# Designing a minibinder against chymotrypsin BII

The starting design is a 78-residue minibinder that lies across the active site of chymotrypsin BII, a serine protease from the shrimp Penaeus vannamei. All structures and effects on binding described here are computed, and none has been measured.

Target sequence: IVGGVEATPHSWPHQAALFIDDMYFCGGSLISSEWVLTAAHCMDGAGFVEVVLGAHNIRQNEASQVSITSTDFFTHENWNSWLLTNDIALIKLPSPVSLNSNIKTVKLPSSDVAVGTTVTPTGWGRPLDSAGGISDVLRQVDVPIMTNDDCDAVYGIVGNGVVCIDSEGGKGTCNGDSGGPLNLNGMTYGITSFGSSAGCEVGYPDAFTRVYYYLDWIEQKTGVTP

Starting design: MTEEELKRRVMEILNQFERKFDIEGVAYLNGYVIILRPNPDNPNPAAPLKFVKIPAEEVVEMTVDELIEATKRLQREQ

Modelled complex:
Amino acid sequence: IVGGVEATPHSWPHQAALFIDDMYFCGGSLISSEWVLTAAHCMDGAGFVEVVLGAHNIRQNEASQVSITSTDFFTHENWNSWLLTNDIALIKLPSPVSLNSNIKTVKLPSSDVAVGTTVTPTGWGRPLDSAGGISDVLRQVDVPIMTNDDCDAVYGIVGNGVVCIDSEGGKGTCNGDSGGPLNLNGMTYGITSFGSSAGCEVGYPDAFTRVYYYLDWIEQKTGVTP
Amino acid sequence: MTEEELKRRVMEILNQFERKFDIEGVAYLNGYVIILRPNPDNPNPAAPLKFVKIPAEEVVEMTVDELIEATKRLQREQ
């Protein structure tokens, strides 16, 4: 997360850290006691994942942290790694996780998000383009939803399954935020999907999988509804 | 040693290691030190970061130079 701040510890209790195949790091969102929502580009070709819940500082083994291994996941059947379309995946936990003040679910949206609405992406991704690495602590930034037409003018691949934020002022997501939530009012409207190769702070839009567009797919796989 | 003492000693070594070796960050998971590395070969602009893992009990017995060489070896083996 660039242009943002350290989150209040455990203020995003649905945020997951994902350690995939002992090789890849992503974010995710707990949408029920048994299901984590993330990006297809994180899980594509994966054999197992360690799901960490209740984390704030991932550099430490915090007493609030719960780690769960899963080998049961669903990447969207029409995931396209060249066009970044259908960038959505689900992780089934082997048993229901115990919820507490540090570990809670996020709701799915019952309506689409309006252009100009302030939303809050979260993650442990790079806090600066010049940073030597990811953030030790969970970070957040407030950014407005932009039109898909303006986002598509930049990327050329933005369809109805995508929602974008305006990154003006160097605010947005960065490397390592992938798969994480786009928060508003206890709901996630997006899954961190892609941004510009020119850098995270350059003011180009950040793109998210539009969760509202995939509600039927999520229900079909998990039974989870808004 | 206690798990708390192990973590403290690991953090001291990692602070020196990060000053001497270019990494994307560190995490601690289930008694392992996680060393995050760049993923330049992924075509996705928001590519997930790569990592290697080393048992924390092994890290505390290493010099910073030994940790650098172990990290490089494990990355080549991926």

The binder's loop from P45 to P48 sits beside the target's catalytic H41 and S178. Its third strand follows, with L49 and F51 hydrogen bonded, backbone to backbone, to target F25 and M23. The first two strands cover target F19, and the first helix runs past target R59 and N61.

Each variant makes one change to the template, meaning the best design so far.

## The active-site loop and the strands around target F19

Changing P to Y at position 45 leaves predicted binding about the same. In the active-site loop, proline rests against target G195 and S196. Tyrosine keeps these contacts and also reaches target Y155, F194 and S197. Covering more surface brings no clear benefit here, and the template keeps proline.

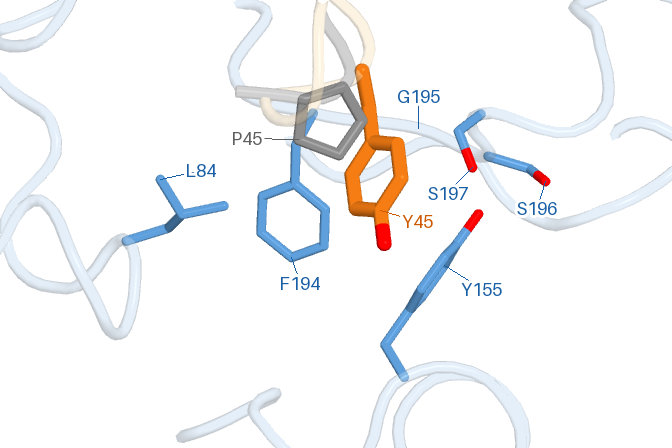
P to Y at position 45, with the old side chain in gray, the new one in orange, and target residues including Y155, F194 and S196 in blue. The close-ups each come from a single predicted structure, whose polar contacts are dashed; some don't hold up in repeat predictions, and the text doesn't count them.

F to W at position 51 is predicted to impair binding. This third-strand phenylalanine nestles among target F19, D22, M23 and Y24. With tryptophan the binder cannot be placed reliably, so its new contacts are unknown. The double ring may be too bulky for the site, and phenylalanine stays.

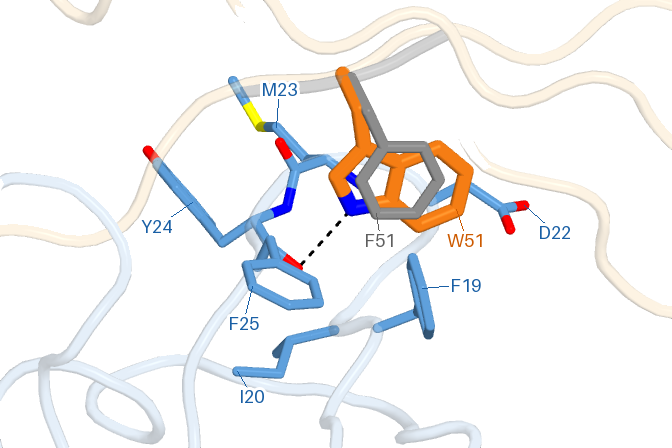
F to W at position 51, among target F19, D22, M23 and Y24.

N to D at position 30 gives a probable loss in predicted binding. The asparagine, in the loop after the first strand, hydrogen bonds to target S67. Aspartate preserves that bond but puts a negative charge near target E50. Repulsion could outweigh the new contacts between binder K7 and target R59 and Q60, and the change is not kept.

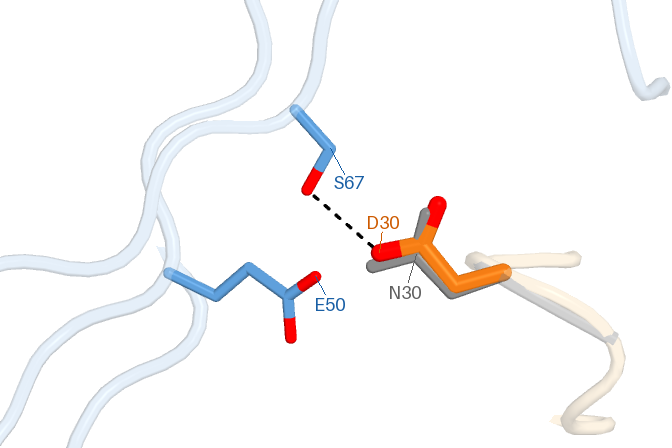
N to D at position 30, beside target E50 and S67.

With F to Y at position 51, predicted binding is essentially unchanged. Tyrosine meets the same target residues as phenylalanine and adds a hydrogen bond to the backbone of target D22. Taken with the tryptophan variant, this suggests that a single aromatic ring suits the site and that a hydroxyl adds little. The template retains F51.

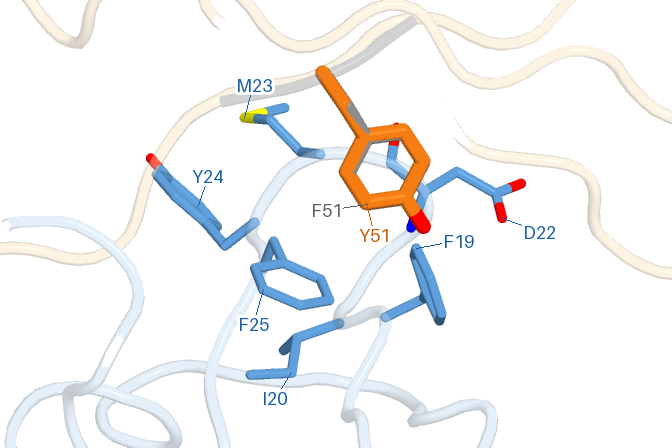
F to Y at position 51, with target F19, D22, M23 and Y24.

## The first strand and its adjoining loop

E to T at position 24 has little effect on predicted binding. Glutamate forms a salt bridge with target R126, lies against G133 and shares a backbone hydrogen bond with I134. Threonine trades these for a hydrogen bond to the backbone of target G133.

Contacts also shift further away: binder K7 gains some, while binder M11, Y28 and N30 lose some. The interface may be compensating by settling differently, so the salt bridge appears dispensable in this arrangement. The template stays as it is.

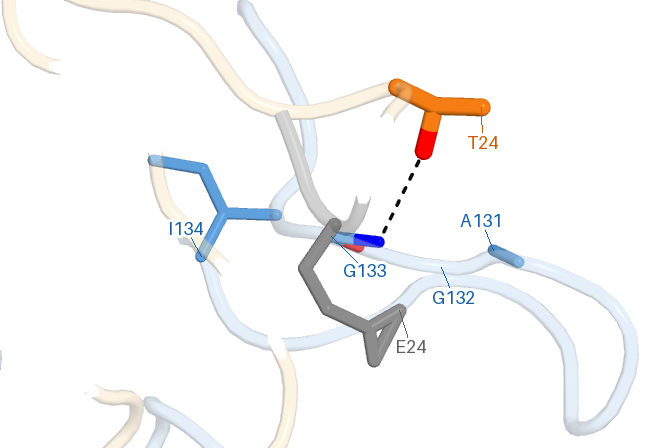
E to T at position 24, with the old binder laid onto the new pose, near target G132, G133 and I134.

V to A at position 26 brings a predicted loss. Valine projects from the first strand against target R59, and the alanine variant yields no dependable model of the complex. A lone methyl group is plausibly too small to support the long arginine side chain. Valine is retained.

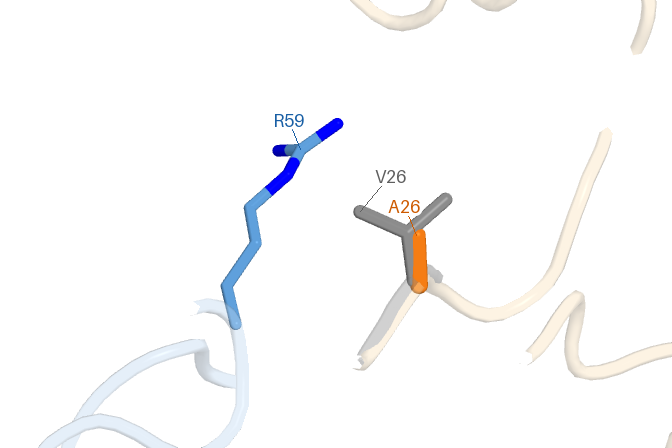
V to A at position 26, next to target R59.

N to L at position 30 is predicted to impair binding severely. Leucine's side chain cannot replace the hydrogen bond from asparagine to target S67, and the binder's placement becomes uncertain. Together with the aspartate variant, this points to a preference for a polar, uncharged residue near target E50 and S67. Asparagine remains.

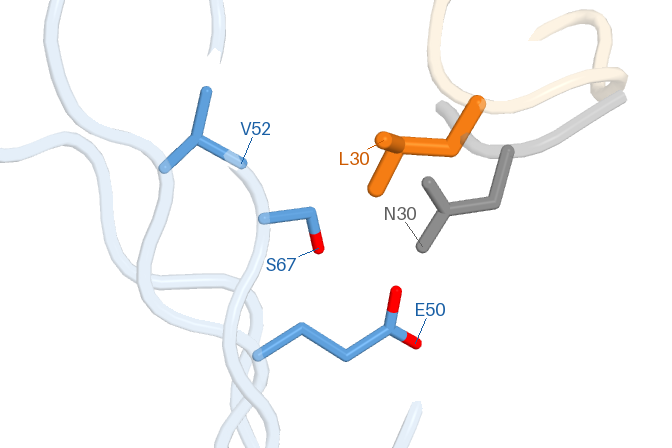
N to L at position 30, near target E50, V52 and S67.

For A to M at position 27, the prediction is a loss. The small alanine fits against target F19 and I58, right beside the backbone hydrogen bond between binder Y28 and target I58. No trustworthy arrangement emerges with methionine, whose longer side chain may hold the strand away from the target. The template is still the starting design.

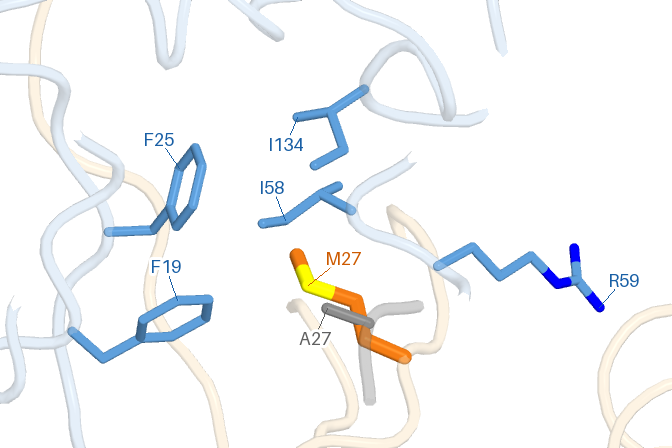
A to M at position 27, among target F19, F25, I58, R59 and I134.

## The loop at the catalytic serine

A to P at position 46 is predicted to improve binding. Alanine touches target F194, and its backbone hydrogen bonds to target S178. Proline keeps these interactions, extends the packing to target C174, T192 and S193, and adds hydrogen bonds between its backbone and those of target G176 and S178.

Elsewhere, the backbone of binder P43 bonds to target N175, binder L29 meets target V52, and binder N30 bonds to target E50. Proline's ring restricts backbone rotation, so it may hold the loop in a shape that matches the cleft while also filling more of it. This variant becomes the template.

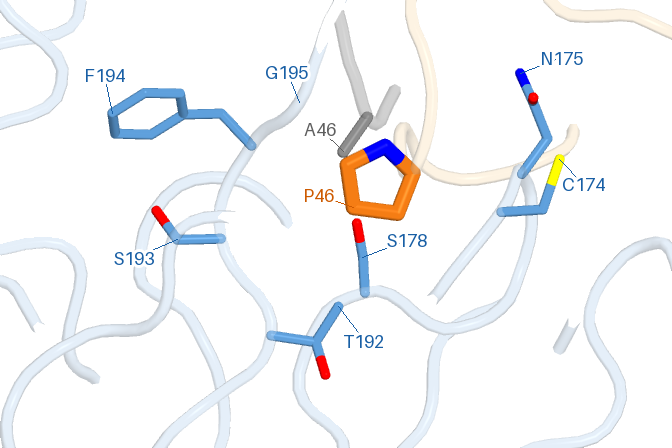
A to P at position 46, with target C174, S178, T192, S193 and F194.

On that template, A to G at position 47 gives a predicted gain. Both residues hydrogen bond through their backbone to target G176, but glycine also bonds to target S178. The neighboring binder P46 now presses against target D177 and S178, although binder L29 loses touch with target V52, and binder P48 with target C42.

Glycine has no side chain and can adopt backbone angles that are difficult for alanine, either of which could let the loop sit closer to the serine. The template now carries both P46 and G47.

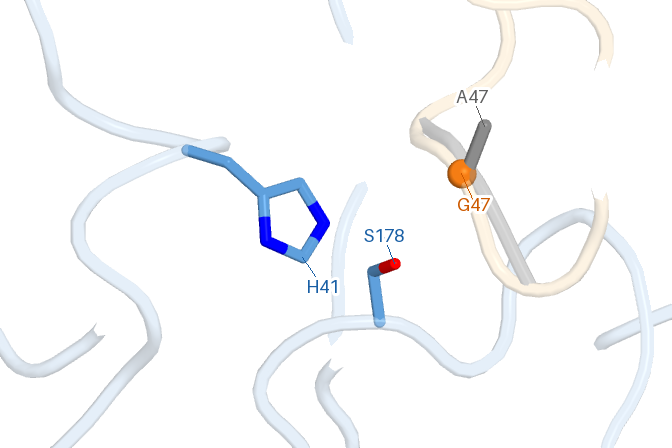
A to G at position 47, beside target H41 and S178.

## The flanking contacts and the first helix

Q to Y at position 78 produces a large predicted loss. The binder's terminal glutamine leans on target M23. Tyrosine does too, and adds a hydrogen bond to the backbone of target D22, while binder P46 loses contact with target D177 and binder K50 with target M23. These modest differences do not explain so large an effect. Glutamine is kept.

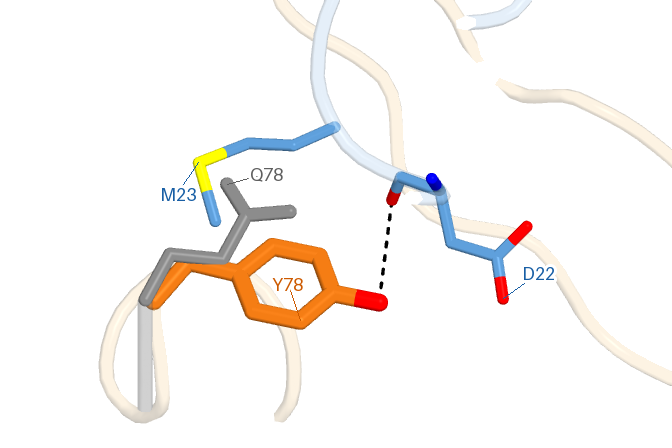
Q to Y at position 78, by target D22 and M23.

Changing E to Q at position 24 is predicted to impair binding. Glutamine keeps the first strand's contacts with target G133 and I134 and adds packing and a hydrogen bond at target G132, but gives up the salt bridge to R126. Binder P46 and Q78 also lose their respective contacts with target D177 and M23.

The missing charge may contribute, but it cannot be the whole explanation, since threonine also lacks it and is tolerated on the earlier template. The cost seems to depend on how the rest of the interface adjusts. E24 stays.

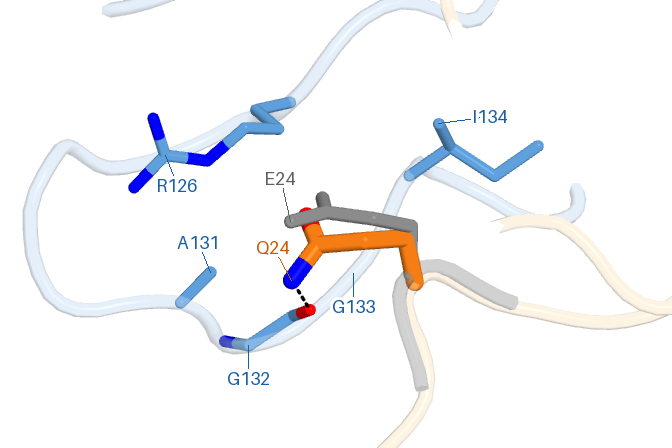
E to Q at position 24, with target R126, G132, G133 and I134.

E to Q at position 18 results in a slight predicted loss. On the first helix, glutamate forms a salt bridge with target R59, which glutamine replaces with a hydrogen bond. A few contacts shift elsewhere too, including the loss of binder P46 against target D177. Keeping a polar link to the arginine may soften the cost of removing the charge. The template keeps glutamate.

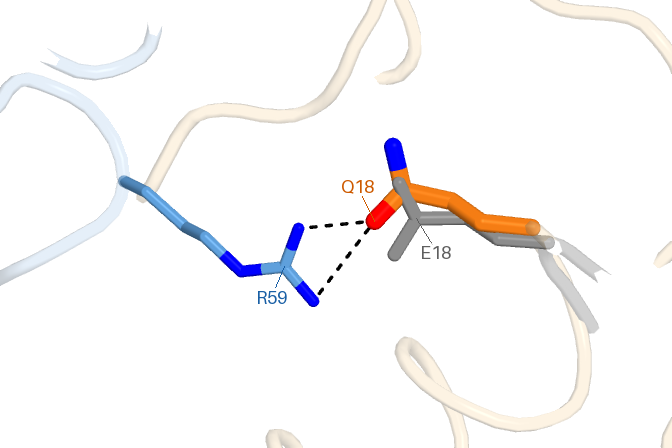
E to Q at position 18, next to target R59.

K to Q at position 7 is predicted to improve binding. In the template, this first-helix lysine lies against target Q60 and N61, whereas glutamine only grazes them. Binder L29 also regains its contact with target V52. Removing a positive charge in the neighborhood of target R59 might help, but the contacts offer no clear explanation. The change is carried forward.

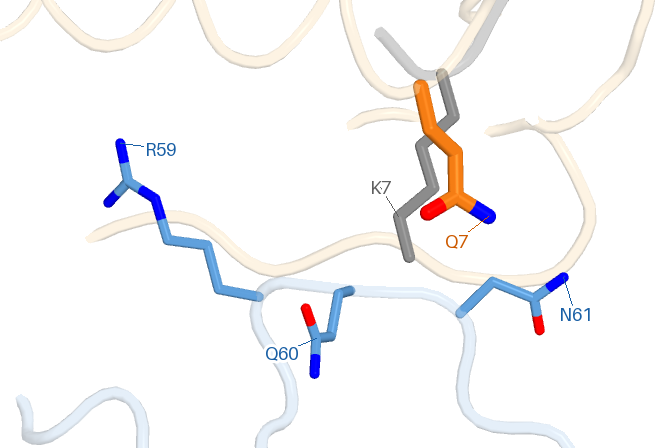
K to Q at position 7, near target R59, Q60 and N61.

## The whole interface

The best design combines A to P at position 46, A to G at position 47 and K to Q at position 7. It shows a large predicted gain over the starting design, and its interface is modelled with confidence.

Final design: MTEEELQRRVMEILNQFERKFDIEGVAYLNGYVIILRPNPDNPNPPGPLKFVKIPAEEVVEMTVDELIEATKRLQREQ

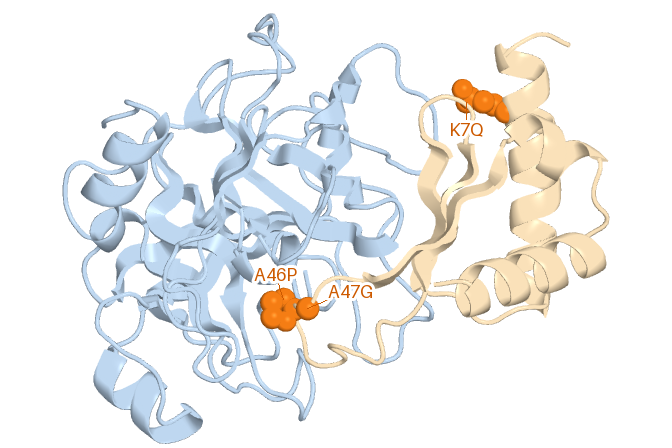
The whole final complex, with the target in pale blue, the binder in pale orange and the side chains that differ from the start as orange spheres.

Against this target, the predictions favor a binder loop whose backbone fits closely against target G176 and S178, with proline at position 46 and glycine at 47. Around target F19, they favor a single aromatic ring at binder position 51, either phenylalanine or tyrosine, and a small alanine at 27. Target R59 is best served by valine at binder position 26 and, by a slight margin, glutamate at 18. Neutral amides are preferred at binder positions 7, 30 and 78. Glutamate is a sound choice at 24, although threonine does about as well in the starting design.

The predictions argue against extra bulk in the form of methionine at 27, tryptophan at 51 or, especially, tyrosine at 78. They also disfavor alanine at 26, glutamine at 24, and leucine or probably aspartate at 30. Added side-chain contact alone is a poor guide to predicted binding here, and the gains that are easiest to explain come from the fit of the loop's backbone in the active site.